# Substitutions in a minibinder modelled against a phasin domain-containing protein

The target was a phasin domain-containing protein from a Vulcanimicrobiota bacterium. Its site lay mainly along the helical stretch from E12 to A37, where polar side chains were interspersed with methionines and other hydrophobic residues. All structures were computed, and so was every verdict on whether binding improved, declined or held steady, with nothing measured experimentally.

Target sequence: MSYIDLSNKAFELSLEATTTATNRMMDYMKSTFDVVAKPYAATTPDAIVRENFDRTGSLVQLRDKYLHETAAHVTQVAHTGMDHAKALQETAQRGLAGMSDVFVSNLNYVKEATGNQIDGFTKHVETASKTAK

Starting binder sequence: MKKMSLDEMERRIEALKRKAEEMIERNRRSGHSSPRFEKLIRNIKEVLDWLAEAVKELKKNPNPAAIRHAGDILKFLEKFLAILDQ

Predicted complex (target, then binder):
């Protein structure tokens, strides 16, 4: 009876830790989506570059928050039970890999969008110059 | 891999919501139901509801990066739910 009760308690603690880690991953995904999906307010190349620099900073801050909270959570769980730390560590490793892929994809988009918007402005200026000539 | 259309995303989101409901029902019928497992699946369902609304908005105002991001979220949730379904 008490051995079975200890096993059930250990299982429930593992599910609690996994649920916490999963919610953190979901919060990260929603927050990074909000950064990427936000409409641009800027209308000039300088303002576009500044806005994208700010978005890049937001994405870095979100990644750093996720990494810090994940490491702290794994450390906290490790102090309370080594076997359950393994399950959380596997979840955290999958989360880190998945969120790193999301981070890189978002950085590539911001870089491409910045270049495309500046290229569009440059082409507009070039076309206007040729027409005036 | 090819980008997923918004219509395909909606279809796959709805399928995943149905899978989540089936997983909840299976857990309840098991005789060893776990309230924490059900809460985990319900939290995933809430993200799926949010993603469905995000895709609906993207159909009105397309944004290529947001569409790609939504697809990445959907693929992640599919893999994660499959792991939980065992």
């Amino acid at each position: 009876m008490s051995y079975i009760d200890l096993s059930n308690k250990a299982f429930e603690l593992s599910l609690e830790a996994t649920t916490t880690a999963t919610n953190r991953m979901m919060d990260y995904m929603k927050s990074t989506f909000d950064v990427v999906a936000k409409p641009y307010a800027a209308t000039t190349p300088d303002a576009i570059v500044r806005e994208n620099f700010d978005r890049t900073g937001s994405l870095v801050q979100l990644r750093d928050k996720y990494l810090h909270e994940t490491a702290a959570h794994v450390t906290q769980v490790a102090h309370t039970g080594m076997d359950h730390a393994k399950a959380l560590q596997e979840t955290a490793q999958r989360g880190l890999a998945g969120m790193s892929d999301v981070f890189v994809s978002n950085l590539n988009y911001v870089k491409e969008a910045t270049g495309n918007q500046i290229d569009g402005f440059t082409k507009h200026v070039e076309t206007a110059s040729k027409t005036a000539k | 891999m090819k980008k997923m259309s918004l219509d395909e995303m909606e279809r796959r989101i709805e399928a995943l919501k149905r899978k989540a409901e089936e997983m909840i029902e299976r857990n309840r019928r098991s005789g060893h139901s776990s309230p924490r497992f059900e809460k985990l699946i319900r939290n995933i369902k809430e993200v799926l509801d949010w993603l469905a609304e995000a895709v609906k908005e993207l159909k009105k105002n397309p944004n290529p990066a947001a569409i790609r991001h939504a697809g990445d979220i959907l693929k992640f949730l599919e893999k994660f739910l499959a792991i939980l379904d065992q």

The 86-residue binder met the target through its second and third helices. Each variant was built from, and compared with, the running best, initially this starting design.

## S34A, L40V, N63S and A65R

Changing S to A at position 34, L to V at position 40, N to S at position 63 and A to R at position 65 had a large negative predicted effect. Loop residues S34 and N63 had only grazed the target, while L40 had rested on target T19 and T22, and A65 on target Y109. The variant could not be placed reliably, leaving the cause unresolved.

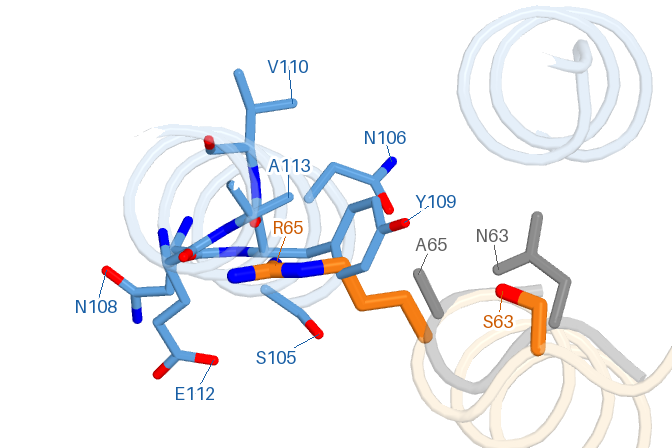
Binder substitutions A65R and N63S overlaid on the earlier pose near target Y109 and E112, with old side chains gray, new ones orange and target residues blue. Each close-up shows one of several predicted models, with close polar atoms joined by dashes; the text counts only contacts that most of the models share.

## N43W, I44M, W50Q and L58I

A variant with N to W at position 43, I to M at position 44, W to Q at position 50 and L to I at position 58 underperformed severely in silico. In helix 2, N43 had hydrogen-bonded to target N23, and W50 had covered target K30 and F33, while I44 and L58 made marginal contact. No dependable pose emerged. Losing either the polar partner or the aromatic cover might have contributed.

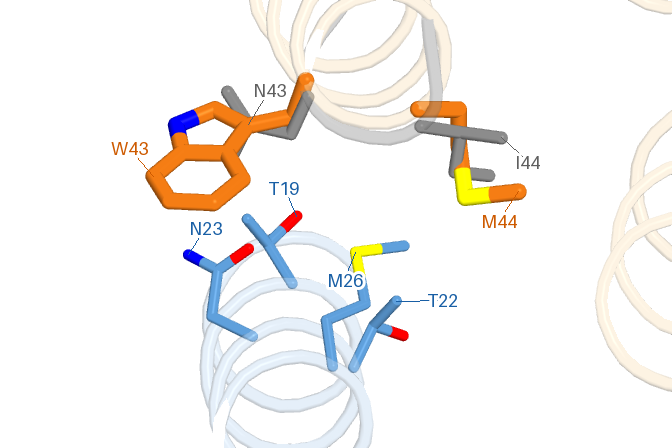
Binder substitutions N43W and I44M overlaid on the earlier pose beside target T22, N23 and M26.

## R36N and I83K

The predicted effect of R to N at position 36 with I to K at position 83 was positive, and this variant became the running best. In helix 2, R36 had formed salt bridges with target E12 and E16. The shorter, neutral N36 gave these up but hydrogen-bonded to E12 and still lay against target L15. Whereas I83 had scarcely reached target R94, K83 hydrogen-bonded to target S105. Binder S34 and N63 also gained hydrogen bonds, to target E12 and the V36 backbone respectively. These polar contacts may have outweighed the lost charge pairing, although neither substitution could be credited alone.

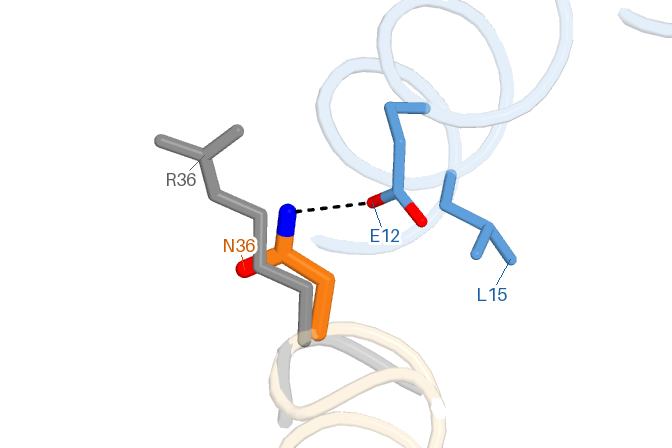
Binder substitution R36N beside target E12 and L15, with the old binder overlaid on the new pose.

## A54V, I73L, F80L and K83R

Combining A to V at position 54, I to L at position 73, F to L at position 80 and K to R at position 83 gave a variant that underperformed in silico. V54, L73 and R83 kept their predecessors' partners, target F33, M29 and S105 respectively. However, F80 had packed against target T18 and T22, and L80 only brushed T22. Losing the ring was one plausible cause, but binder L58 and N63 lost contacts too.

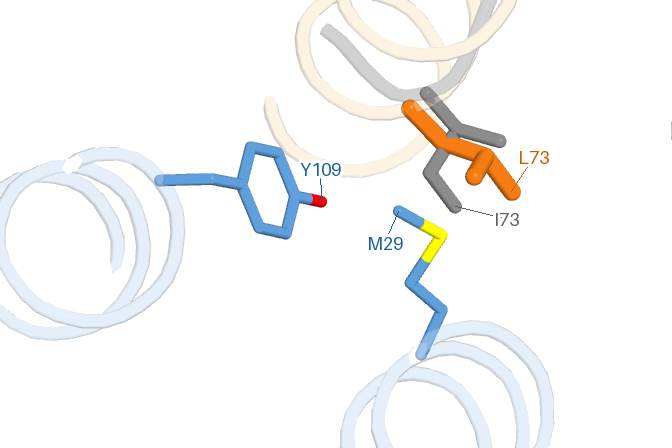
Binder substitution I73L near target M29 and Y109.

## A66M and D72M

With A to M at position 66 and D to M at position 72, the predicted effect was strongly negative. In helix 3, A66 had nestled against target F33 and A37, while D72 lay at the fringe near target Y109 and N116. The new pose was uncertain, but methionine may have been too large for the alanine's space.

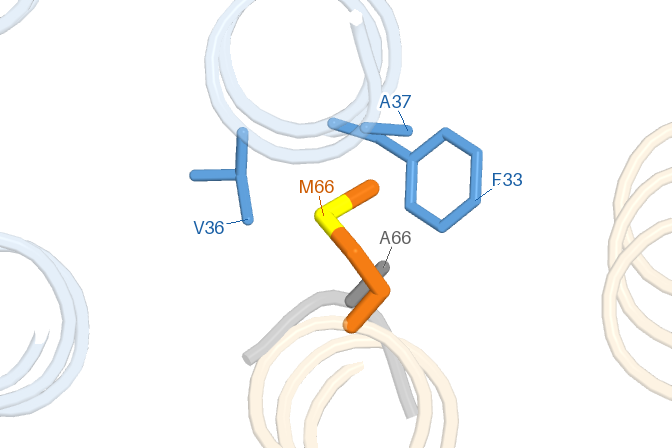
Binder substitution A66M overlaid on the earlier pose beside target F33, V36 and A37.

## Q86N

Substituting Q to N at position 86 was essentially neutral in silico and was not retained. Neither amide at the binder's C-terminus made a persistent target contact, consistent with this indifference.

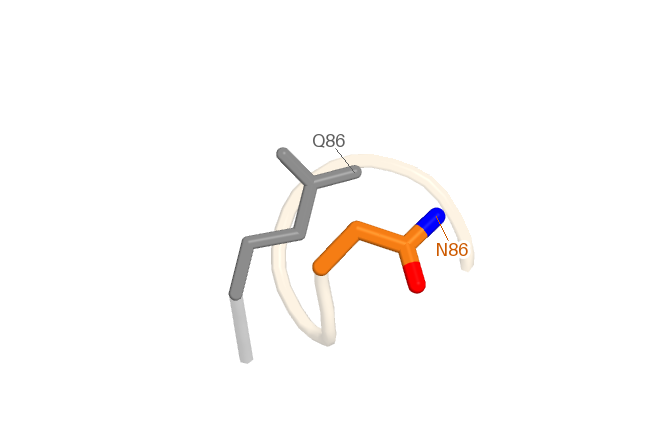
Binder substitution Q86N, with no target residue close enough to be drawn.

## N43Q

Predicted binding was about unchanged by N to Q at position 43, so the running best stood. The longer amide lost the hydrogen bond to target N23 and only skimmed that region, and binder L40 lost contact with target T19. Binder D72 gained a hydrogen bond to target N116, possibly compensating. The bond to N23 thus appeared dispensable here.

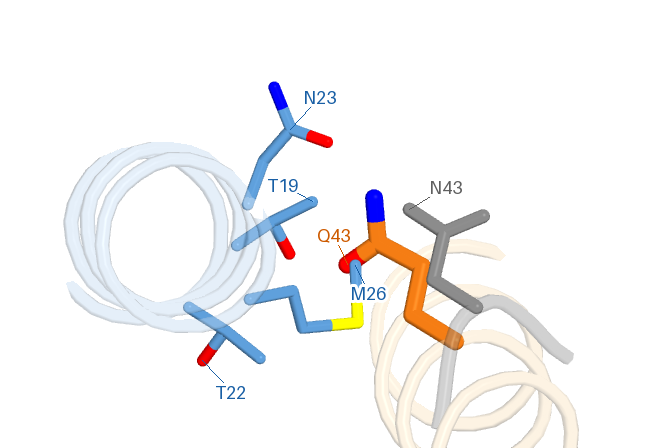
Binder substitution N43Q among target T19, T22, N23 and M26.

## I73W

The variant carrying I to W at position 73 underperformed in silico. Isoleucine had packed against target M29 from helix 3. Tryptophan reached target M25 as well, and binder D72 gained a hydrogen bond to target N116. These additions did not explain the decline, though the rigid indole may have fitted less comfortably.

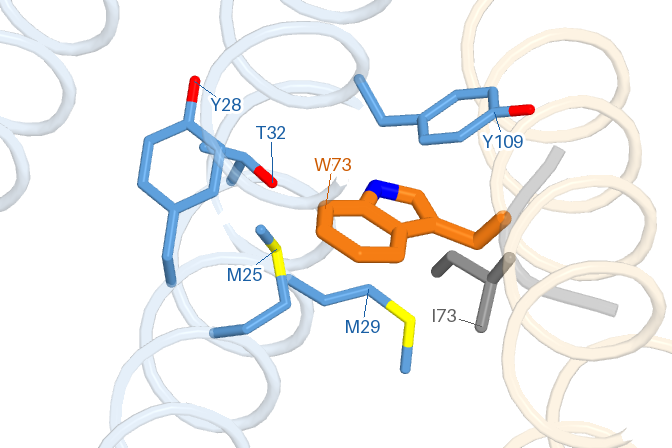
Binder substitution I73W near target M25, M29 and Y109.

## I73L and K83S

Pairing I to L at position 73 with K to S at position 83 produced a large negative predicted effect. Leucine preserved the contact with target M29, but the short serine lost lysine's hydrogen bond to target S105 and found no stable partner. Reach at position 83 may have mattered, although leucine, present in both this and an earlier underperforming variant, could also have contributed.

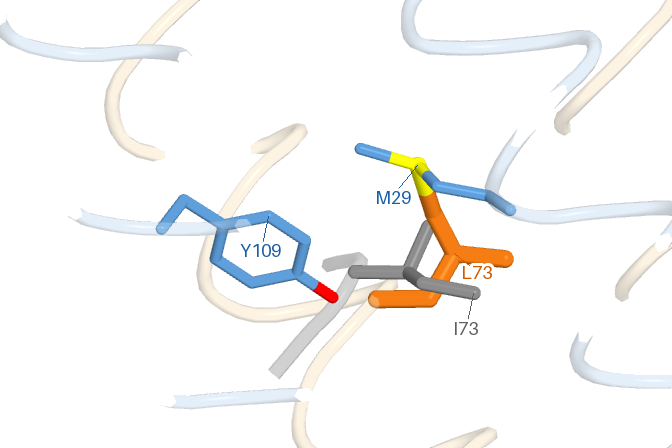
Binder substitution I73L beside target M29 and Y109.

## W50Q and H69F

Introducing W to Q at position 50 and H to F at position 69 made the design underperform heavily in silico. W50 had covered target K30 and F33. H69, in helix 3, had packed against target T32 and F33 while hydrogen-bonding to T32, Q117 and the F33 backbone. No trustworthy pose resulted. Glutamine lacks tryptophan's broad face and phenylalanine lacks histidine's ring nitrogens, so either substitution could have been costly.

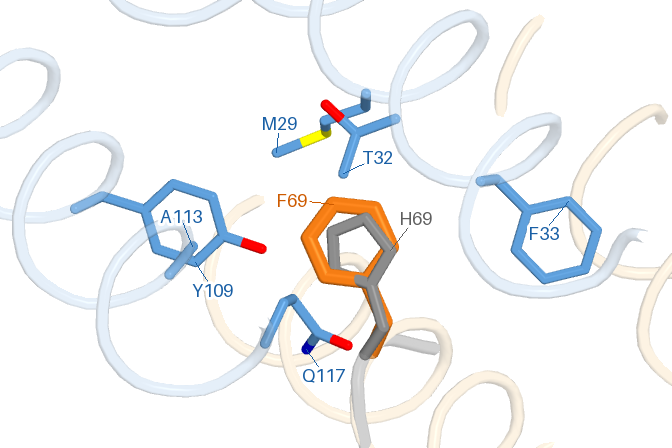
Binder substitution H69F near target T32, F33 and Q117.

## L40T, D72I, K75E and F76M

The predicted effect was sharply negative for L to T at position 40, D to I at position 72, K to E at position 75 and F to M at position 76. L40 had lain on target T19 and T22, and F76 on target M25, M29 and Y109, whereas D72 and K75 had little or no contact. Shrinking both hydrophobic side chains might have loosened the interface, but the pose was too uncertain to tell.

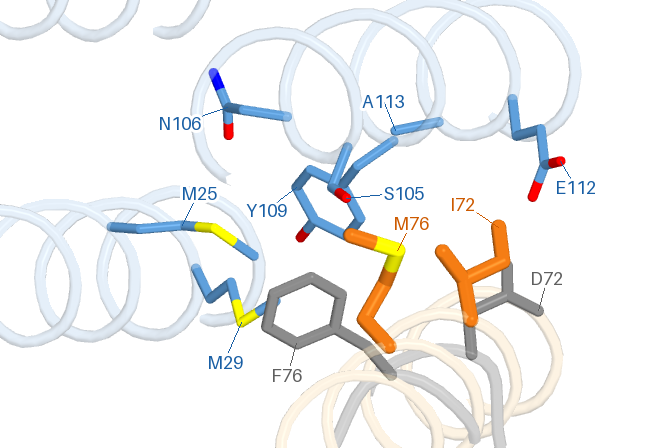
Binder substitutions F76M and D72I near target M25, M29, Y109 and E112.

## F37I and H69L

A variant bearing F to I at position 37 and H to L at position 69 underperformed by a wide margin in silico. I37 kept phenylalanine's contact with target L15. L69 packed against target F33 and V36 but could not supply histidine's hydrogen bonds. The binder shifted, gaining a salt bridge from R68 to target E112 while L58 and A66 left target F33. This suggested, without isolating the substitution, that H69 helped hold the binder in register.

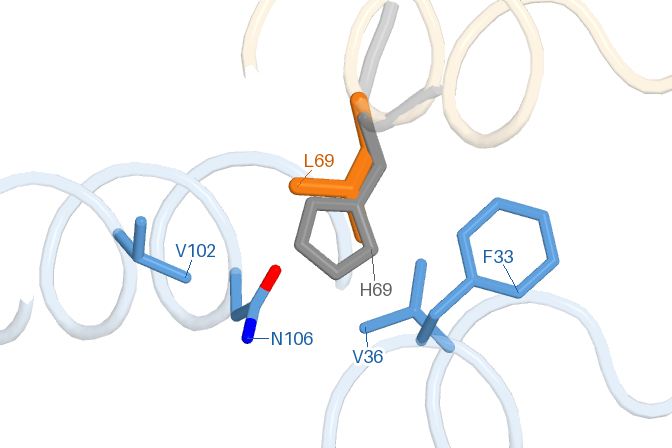
Binder substitution H69L near target F33 and V36, with the old binder overlaid on the new pose.

## L40V

On its own, L to V at position 40 had a negative predicted effect. Leucine had spanned target T19 and T22, whereas valine touched T18 and T19. Binder K39 and N43 picked up packing contacts, but these apparently did not replace leucine's reach to T22.

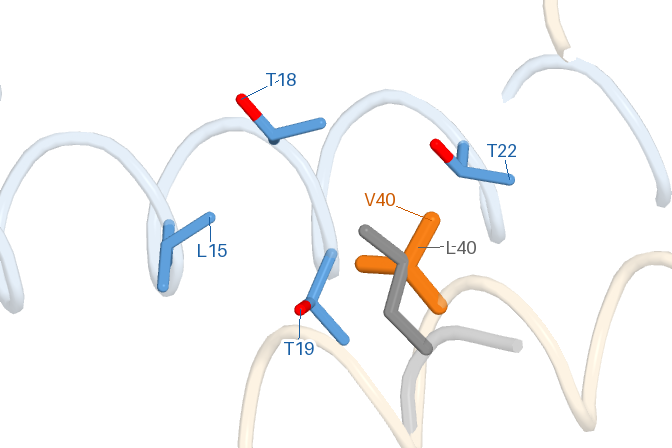
Binder substitution L40V among target L15, T18, T19 and T22.

## I73Q

Substituting I to Q at position 73 caused the design to underperform drastically in silico. Isoleucine had provided a nonpolar partner for target M29, and the variant had no reliable pose. An amide is costly to bury without hydrogen-bond partners, which may explain why glutamine fared worse than tryptophan.

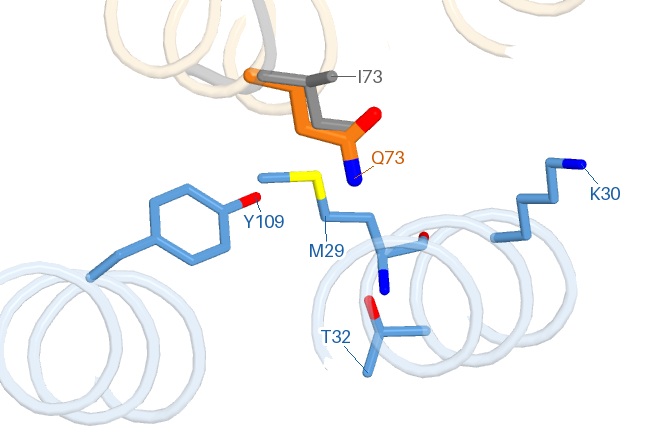
Binder substitution I73Q overlaid on the earlier pose near target M29, T32 and Y109.

## A65V, R68Q, L77M and F80Y

Together, A to V at position 65, R to Q at position 68, L to M at position 77 and F to Y at position 80 outperformed the running best in silico and were carried forward. All lay in helix 3. A65 had only grazed target V36, whereas V65 packed against V36, G120 and F121. M77 traded leucine's faint contact with target M26 for packing on M29. Y80 kept a ring against target T22 and added a hydrogen bond to it, while Q68 gave up a marginal contact with target N116. Fuller packing and the new hydroxyl plausibly helped, but their contributions were not separated.

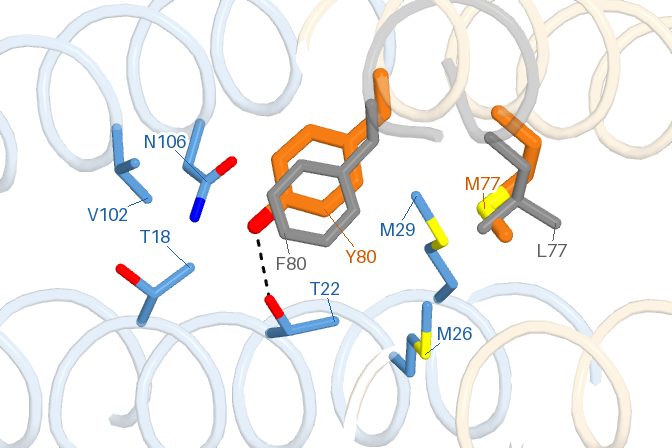
Binder substitutions F80Y and L77M near target T22, M26 and M29.

## N63R and F76M

For N to R at position 63 with F to M at position 76, the predicted effect was negative. The loop's hydrogen bond moved from the backbone of target V36 to that of A37, and R63 packed against A37 and P39. M76 retained target M29 and Y109 but lost M25, and binder Y80 lost its hydrogen bond to target T22. The aromatic ring may have supported this region better, although arginine could not be excluded as a cause.

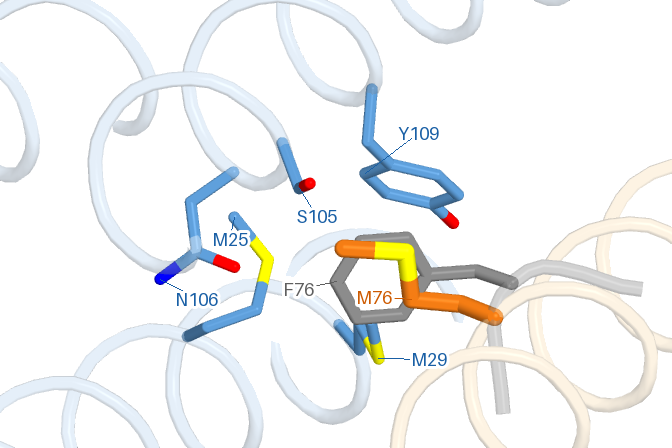
Binder substitution F76M near target M25, M29 and Y109.

## V47F

The single substitution V to F at position 47 outperformed in silico and was retained. From helix 2, valine had reached only target M26, whereas phenylalanine spread across M26, M29 and K30. Binder I44 also came to rest on target T22. The improvement came despite lost hydrogen bonds from binder D72 and K83 to target N116 and S105, suggesting that covering the methionines mattered more.

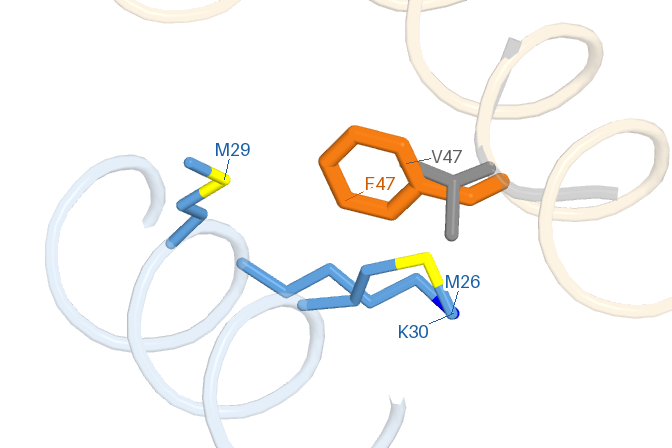
Binder substitution V47F against target M26, M29 and K30.

## The resulting design

This last variant was the overall best, with a confidently modelled interface, and it far outperformed the starting design in silico. It carried N36, F47, V65, Q68, M77, Y80 and K83.

Final binder sequence: MKKMSLDEMERRIEALKRKAEEMIERNRRSGHSSPNFEKLIRNIKEFLDWLAEAVKELKKNPNPVAIQHAGDILKFMEKYLAKLDQ

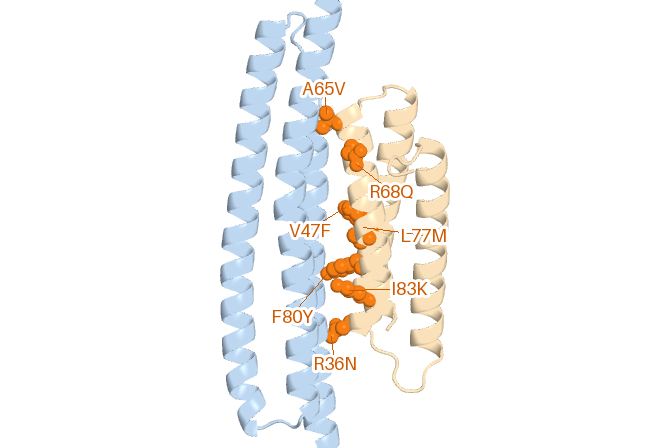
The final complex, with the target pale blue, the binder pale orange and side chains differing from the start as orange spheres.

## What the predictions favored

The predictions favored hydrophobic coverage of the target helix from L15 to A37. The clearest evidence came from single substitutions: binder position 47 preferred phenylalanine over valine against target M26, M29 and K30, position 73 preferred isoleucine over tryptophan or glutamine against M29, and position 40 preferred leucine over valine against T19 and T22.

Combined substitutions pointed more tentatively to binder W50 over target K30 and F33, F76 over M25 and M29, a small A66 beside F33 and A37, and V65 against V36. The favored polar contacts came from binder H69 at target T32 and the F33 backbone, Y80 at T22, and S34 and N36 at E12. Binder positions 43 and 86 tolerated an exchange of amides.

The models argued against polarity or excess bulk at binder position 73, shortening position 40 and, less certainly, removing the rings at 50, 76 and 80, shortening 83, enlarging 66 or making 69 nonpolar. Extra contacts alone did not ensure better predicted binding.